# Nanobody mutations at the interface with a bacterial DUF4258 protein

The starting design is a 122-residue nanobody (VHH) set against a bacterial DUF4258 domain-containing protein.

Target: MKIKFSRHAARRAKLYGIQLSVVEQIIRETNLIIGDQEIIRHIPDMNYPVKIVVAVKNELITVITNYPLKKGT

Starting nanobody: QVQLVESGGGVVQAGGSLRLSCAASGSDGIIIKMAWYRQAPGNVRRLVAAIRVLTGEINYEDSVRGRFTISRDNAENTVSLQMNSLKPEDTAIYYCNVAFYDEDEGRFLNSWGQGTQVTVSS

Modelled complex:
Amino acid sequence: MKIKFSRHAARRAKLYGIQLSVVEQIIRETNLIIGDQEIIRHIPDMNYPVKIVVAVKNELITVITNYPLKKGT
Amino acid sequence: QVQLVESGGGVVQAGGSLRLSCAASGSDGIIIKMAWYRQAPGNVRRLVAAIRVLTGEINYEDSVRGRFTISRDNAENTVSLQMNSLKPEDTAIYYCNVAFYDEDEGRFLNSWGQGTQVTVSS
């Protein structure tokens, strides 16, 4: 399994204080299928759950973006 | 929204070359894949070539492999299709396609160009 962050995903993670190592751990623990997918997880040190958008092909997982889902209902 | 403008189609003799270009405008989404499709008269629209933006992975339809080259310009969000050794069978309307993720809508979306005609005469 190989995980690659897009430049956009890395920039968003820095902006929002999302640790890339935590995103990687979430991805490794999640049952993913081939294709484009979304993951929503609560990260204990953050006020909001984080959405992680990935593209999965074979052994490669590309993180397209990641950002907190702030309540805006 | 991503708007697409295609150019470069026309009429060419068999064995000739054409270069198609597609400029994507709009900043609302993260582009995942840029592709060219074609539709010959009486047929369904079929993939010709695609490039996945984040990995650079390229896929070609078997019938165009070695003759067509897809490329992308990061700075201009432009995808091009260099078509060499054209055959009458390549005659079709060619469509640009962009797949993207829209963070505001929280979903995967596609945009399509209006198409450009390519006609290859014997």
């Amino acid at each position: 399994m190989k995980i690659k962050f897009s430049r956009h995903a890395a920039r968003r993670a820095k902006l929002y204080g999302i640790q890339l190592s935590v995103v990687e751990q979430i991805i490794r623990e999640t049952n993913l299928i081939i294709g484009d997918q979304e993951i929503i997880r609560h990260i204990p040190d953050m006020n909001y759950p984080v959405k992680i958008v990935v593209a999965v092909k074979n052994e490669l997982i590309t993180v397209i973006t990641n950002y907190p889902l702030k309540k805006g209902t | 929204q991503v708007q697409l403008v295609e150019s470069g189609g026309g009429v060419v003799q068999a064995g000739g070359s054409l270069r198609l270009s597609c400029a994507a405008s709009g900043s609302d989404g993260i582009i995942i894949k840029m592709a060219w499709y074609r539709q010959a008269p009486g047929n369904v629209r079929r993939l010709v070539a695609a490039i996945r933006v984040l990995t650079g992975e390229i896929n070609y339809e078997d019938s165009v492999r070695g003759r067509f080259t897809i490329s992308r310009d990061n700075a201009e969000n432009t995808v091009s299709l260099q078509m060499n050794s054209l055959k009458p069978e390549d005659t079709a309307i060619y469509y640009c396609n962009v797949a993207f993720y829209d963070e505001d809508e929280g979903r995967f979306l596609n945009s399509w160009g209006q198409g450009t005609q390519v006609t290859v005469s014997s």

Numbering runs sequentially along each chain and follows no antibody scheme. All structures and binding effects here come from computational prediction, not measurement.

The nanobody covers several target strands and an adjoining helix. In CDR1, I30 and I32 rest on target I64. In CDR2, L54 lies against target S6, T62 and I64, while R52 and E57 form salt bridges with target D36 and K57, respectively. In CDR3, Y101 and F108 cover the strands around target V53, and E103 reaches target H8 and R12 on the helix. Each round mutates the reference, meaning the best design so far, and is compared with it.

## Round 1: Y101→E and E103→Q

Binder Y101 hydrogen-bonds to target E38 and K51 and lies against E38, V53 and T65. Binder E103 forms a salt bridge with target R12, hydrogen-bonds to H8 and T65, and touches Y67. With both mutated, the prediction is a far worse binder.

The variant cannot be placed reliably on the target. Plausibly, E101 gives up an aromatic ring and brings negative charge near target E38, while neutral Q103 forfeits the salt bridge, but the effects cannot be separated. The starting design remains the reference.

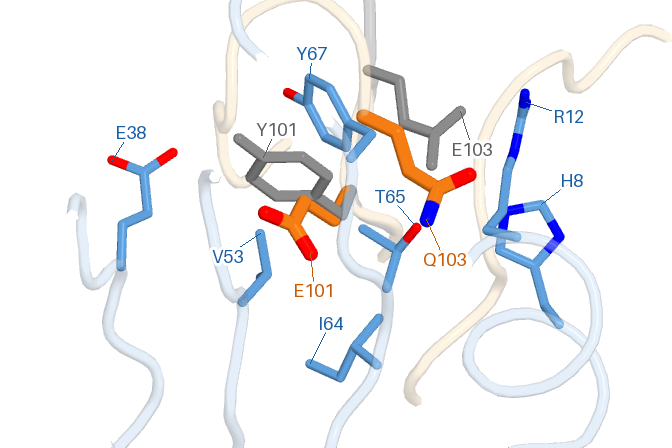
Y101→E and E103→Q laid onto the earlier pose near target H8, R12, E38, V53, T65 and Y67, with old side chains gray, new ones orange and target residues blue. Dashes in these pictures mark polar contacts in a single prediction; the text counts only contacts that most of the models share.

## Round 2: I32→V

Binder I32 makes a hydrophobic contact with target I64. In the computational screen, I32→V is predicted to weaken binding.

No dependable pose emerges. Valine keeps isoleucine's branching but is one carbon smaller, so it may fit less snugly against target I64. I32 stays.

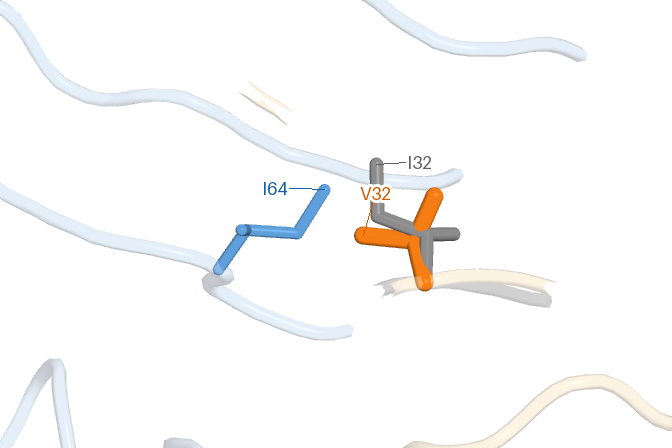
I32→V beside target I64.

## Round 3: A99→K

Binder A99, in CDR3, has no consistent contact with the target. It is changed to lysine, and the predicted outcome for binding is a large improvement.

K99 lies against target D36 and forms a salt bridge with it. The likely explanation is that lysine spans a gap alanine cannot, delivering positive charge to an exposed carboxylate. This variant becomes the reference.

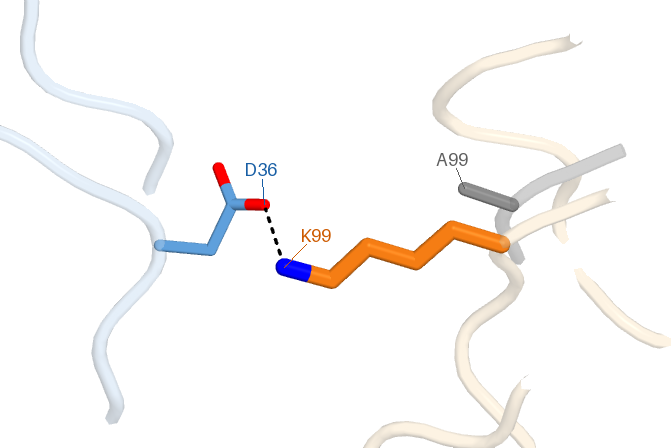
A99→K beside target D36.

## Round 4: K99→H

Binder K99 holds the salt bridge to target D36. Following K99→H, the nanobody is expected to bind much more weakly.

Its position on the target becomes uncertain. Histidine is shorter and mostly uncharged at neutral pH, so, like alanine, it probably lacks the reach and charge to pair with target D36. K99 is retained.

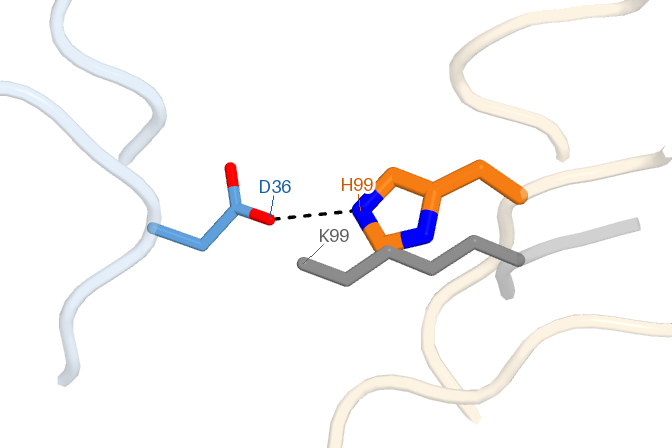
K99→H beside target D36.

## Round 5: L54→V

Binder L54 covers target S6, T62 and I64. Set against the reference, the L54→V variant is predicted to bind less tightly.

V54 still touches target T62 but loses S6 and I64. Both side chains are hydrophobic, which suggests that valine is simply too short to cover this patch. The reference is unchanged.

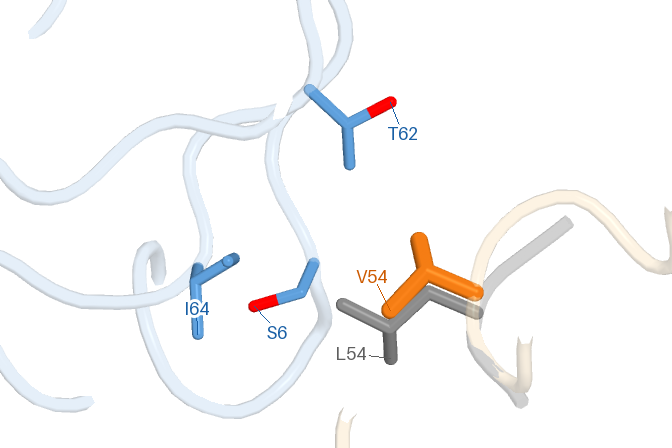
L54→V with target S6, T62 and I64.

## Round 6: E57→M and E103→S

Binder E57 pairs with target K57, while binder E103 pairs with target R12 and hydrogen-bonds to H8 and T65. The double mutant's predicted affinity is far lower than the reference's.

The modelling yields no trustworthy arrangement. Neither methionine nor serine can form a salt bridge, so two basic target residues presumably lose their partners, though either mutation could dominate. Neither is kept.

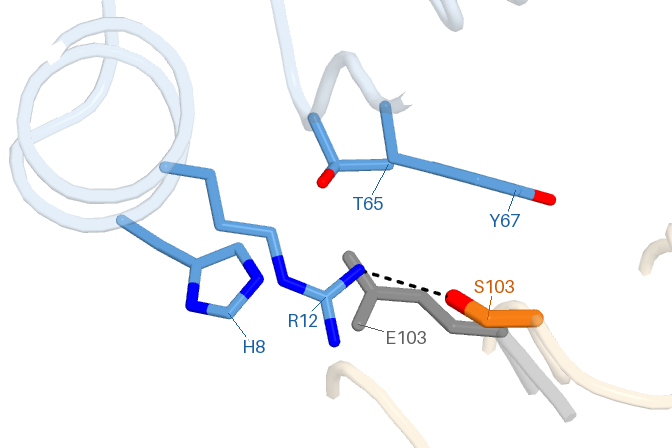
E103→S with target H8, R12, T65 and Y67.

## Round 7: Y101→R

In the current reference, binder Y101 hydrogen-bonds to target E38, K51 and Y67 and lies against E38, V53, T65 and Y67. Arginine here gives a far worse predicted binder.

The variant has no well-defined pose. Arginine might pair with target E38, but it also brings positive charge near K51 and lacks the aromatic ring that covers V53. This mixed polar and nonpolar site appears to suit a neutral ring with a hydroxyl. Y101 stays.

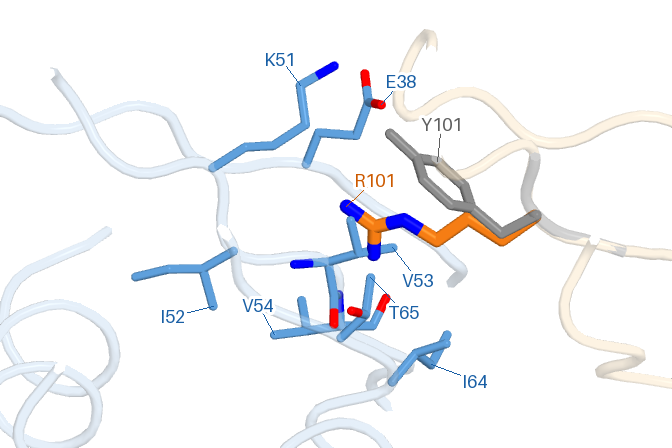
Y101→R laid onto the earlier pose, with target E38, K51, V53, I64 and T65.

## Round 8: I30→M and E103→D

Binder I30 touches target H8, I64 and T65, and binder E103 bonds to target H8, R12 and T65. The screen predicts that these mutations together greatly weaken binding.

The complex is too uncertain for contacts to be assigned. Aspartate keeps the charge but may fall short of glutamate's partners, while flexible methionine may fit less well than branched isoleucine. Either could be responsible, and both are discarded.

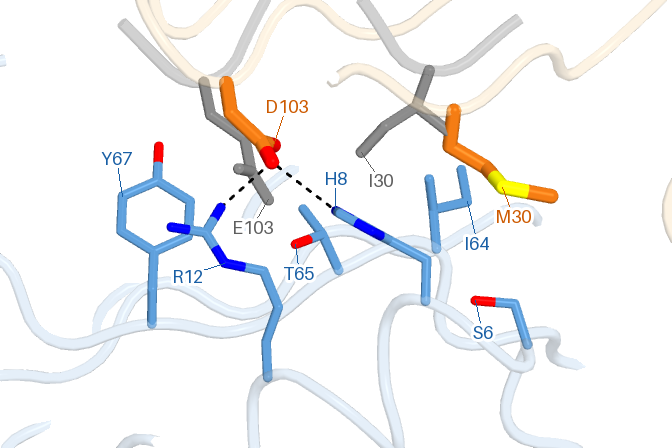
I30→M and E103→D with target H8, R12, I64, T65 and Y67.

## Round 9: L54→A and Y101→R

Binder L54, which covers target S6, T62 and I64, becomes alanine. Binder Y101, which sits among target E38, K51, V53, T65 and Y67, becomes arginine. The computed outcome for binding is a steep decline.

No reliable placement is found. Y101→R alone has a similar predicted effect, so the cost of L54→A is unknown, although alanine would cover even less surface than valine. The reference stands.

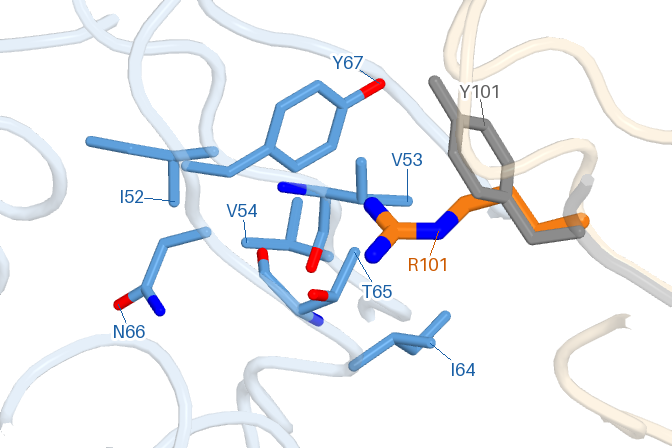
Y101→R laid onto the earlier pose, with target V53, I64, T65 and Y67.

## Round 10: I32→L

Binder I32 rests against target I64. Following I32→L, the nanobody is predicted to bind more weakly.

L32 still touches target I64, but CDR3 loses the hydrogen bonds from binder Y101 to target Y67 and from the binder G106 backbone to target K51. Leucine matches isoleucine in size but branches differently, which may shift the neighbouring loop. Together with the valine result, this suggests that both size and shape matter. I32 is retained.

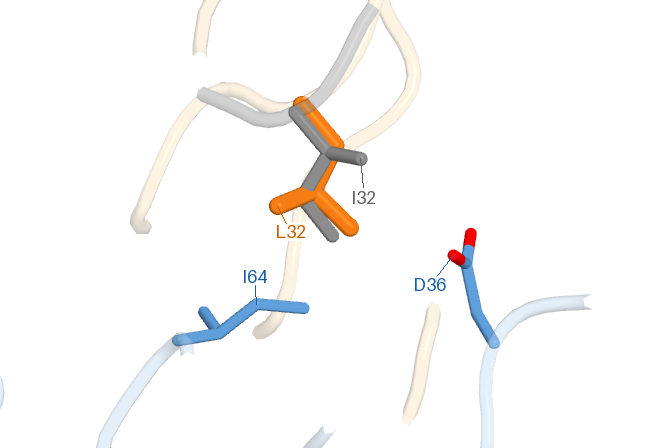
I32→L with target D36 and I64.

## Round 11: L54→F and E57→D

Binder L54 contacts target S6, T62 and I64, and binder E57 forms a salt bridge with target K57. Compared with the reference, the double mutant is predicted to bind more tightly.

F54 covers the same target residues, D57 preserves the salt bridge, and binder T55 now also touches target K57. The broader ring may fill the patch better, consistent with the decline on shrinking to valine, and the shorter acid may draw CDR2 closer. Neither mutation can be credited alone. Both enter the new reference.

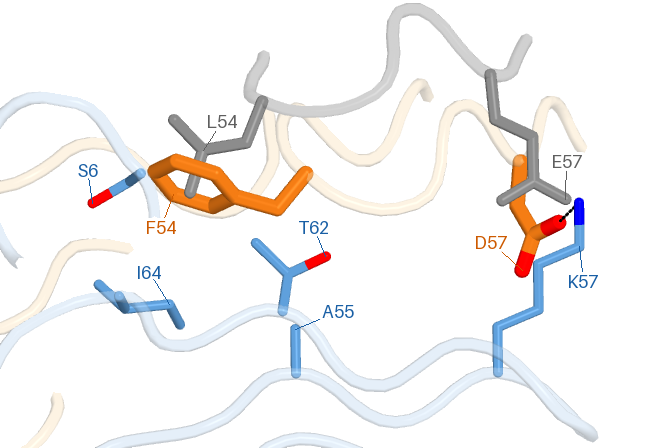
L54→F and E57→D with target S6, A55, K57, T62 and I64.

## Round 12: K33→R

Binder K33, in CDR1, makes no persistent contact with the target. For K33→R, predicted affinity is similar to the reference's.

R33 finds no steady partner either. Exchanging one positive side chain for another probably matters little where neither engages the target. The reference keeps K33.

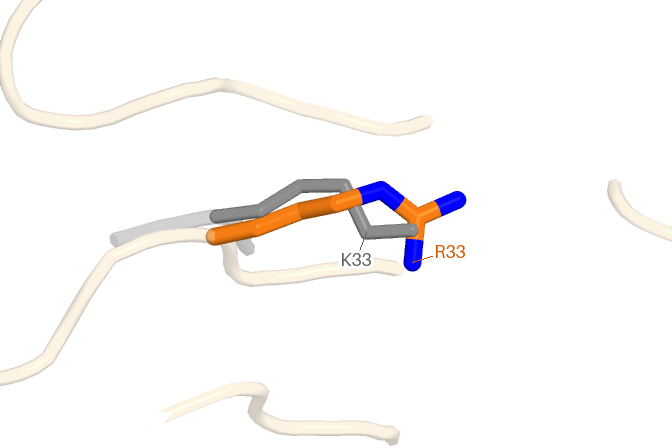
K33→R, with no target residue close enough to be drawn.

## Round 13: R107→G

Binder R107 only grazes target E38. Replacing it with glycine brings essentially no change in predicted binding.

G107 remains in marginal contact with target E38. Since the whole side chain is dispensable, the arginine probably contributes little despite the opposite charge nearby. The mutation is not adopted.

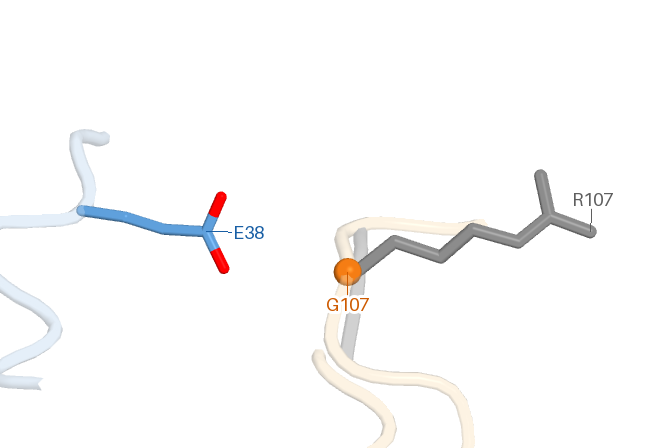
R107→G beside target E38.

## Round 14: I30→V and E105→R

Binder I30 lies against target H8, I64 and T65, while binder E105 has no stable target contact. In the screen, the pair is predicted to leave binding about the same.

V30 keeps target H8 and I64 but loses T65, and R105 gains no lasting partner. The T65 contact may be minor, although offsetting effects cannot be excluded. Neither mutation is carried forward.

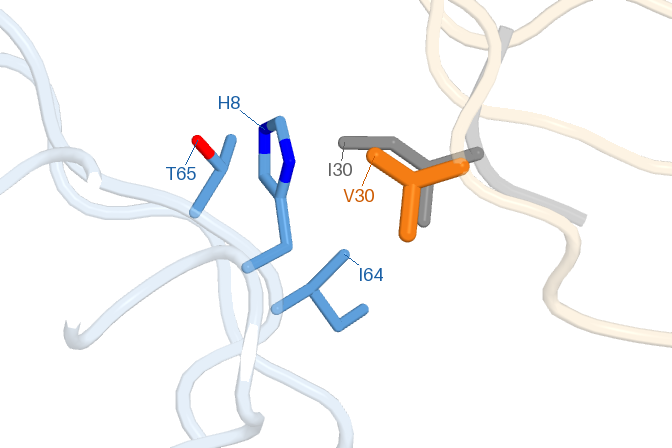
I30→V with target H8, I64 and T65.

## Round 15: N110→H

Binder N110, late in CDR3, has no regular contact with the target. It is changed to histidine, and the computed outcome for binding is little or no change.

H110 likewise stays clear of the target, which probably explains the tolerance. N110 remains.

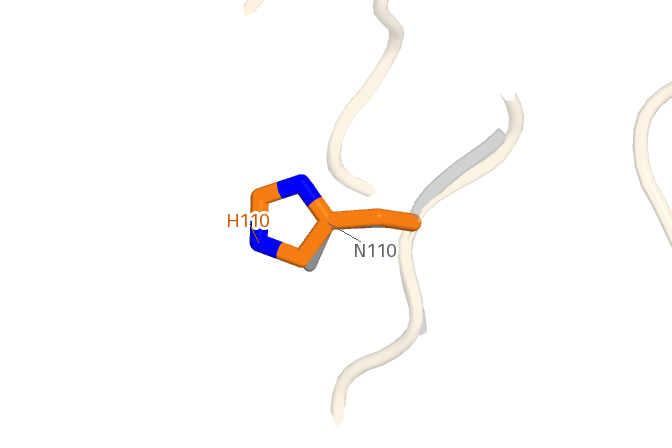
N110→H, with no target residue near enough to be shown.

## Round 16: K33→R and T55→D

Binder K33 has no steady target partner, while binder T55 rests against target K57. Following both mutations, the nanobody is expected to bind about as strongly as before.

R33 still makes no consistent contact, and D55 only brushes target K57 and L60. No new salt bridge appears, perhaps because binder D57 already pairs with that lysine. The reference is unchanged.

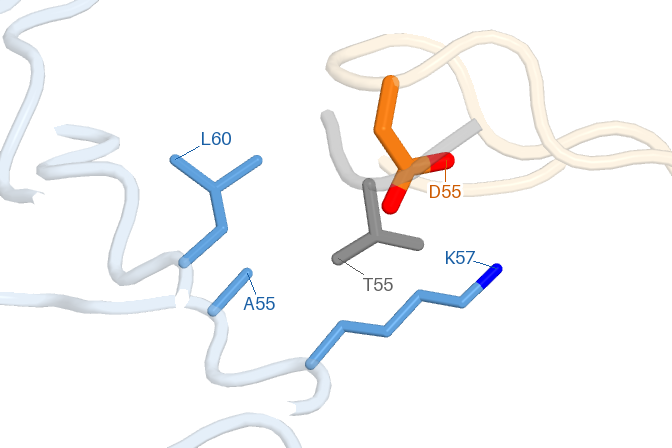
T55→D with target A55, K57 and L60.

## Round 17: Y101→R

This mutation now falls in the reference carrying F54 and D57, where binder Y101 still contacts target E38, K51, V53, T65 and Y67. The variant is predicted to bind far more weakly than the reference.

Again no dependable pose results. The improved CDR2 apparently cannot compensate for losing the tyrosine's ring and hydrogen bonds. Y101 is retained.

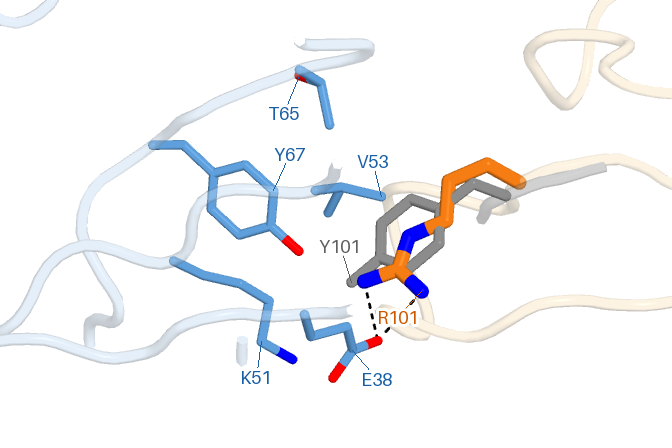
Y101→R with target E38, K51, V53, T65 and Y67.

## The final design

The best design is the round 11 variant, carrying L54→F, E57→D and A99→K. It is predicted to bind far better than the start, with moderate confidence in the modelled interface.

Final nanobody: QVQLVESGGGVVQAGGSLRLSCAASGSDGIIIKMAWYRQAPGNVRRLVAAIRVFTGDINYEDSVRGRFTISRDNAENTVSLQMNSLKPEDTAIYYCNVKFYDEDEGRFLNSWGQGTQVTVSS

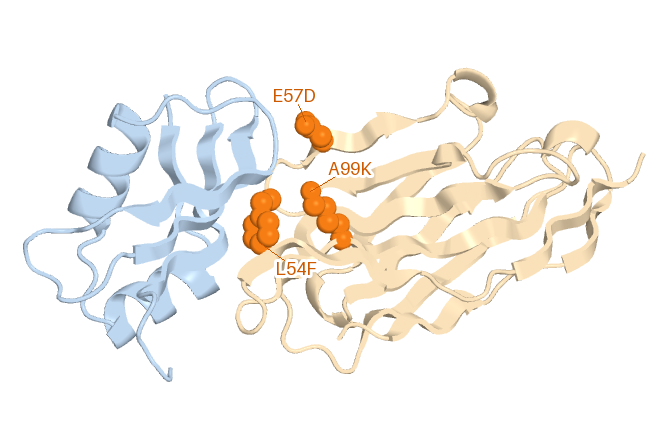
The final complex, with the target pale blue, the binder pale orange and side chains that differ from the start as orange spheres.

## What the predictions favor

In CDR3, the predictions favor a long, positive side chain at binder position 99, facing target D36, and tyrosine at 101, covering target V53 and hydrogen-bonding to E38, K51 and Y67. Glutamate at binder 103, facing target H8, R12 and T65, is also worth keeping: every variant replacing it scores far worse, although each carries a second mutation. Binder R52 and F108 also meet target D36, and the G106 backbone bonds to target K51, but none is varied.

Around target I64, the predictions favor well-fitted hydrophobic residues: isoleucine at binder 32 and a bulky side chain at 54. The best combination pairs F54 with D57, an acid facing target K57. Binder I30 also covers this patch, and valine there appears tolerable alongside E105→R.

The mutations to avoid are histidine or a return to alanine at binder 99, arginine at 101, valine or leucine at 32, and valine at 54. Those tried at the peripheral binder positions 33, 55, 105, 107 and 110, some only in pairs, offer no predicted gain.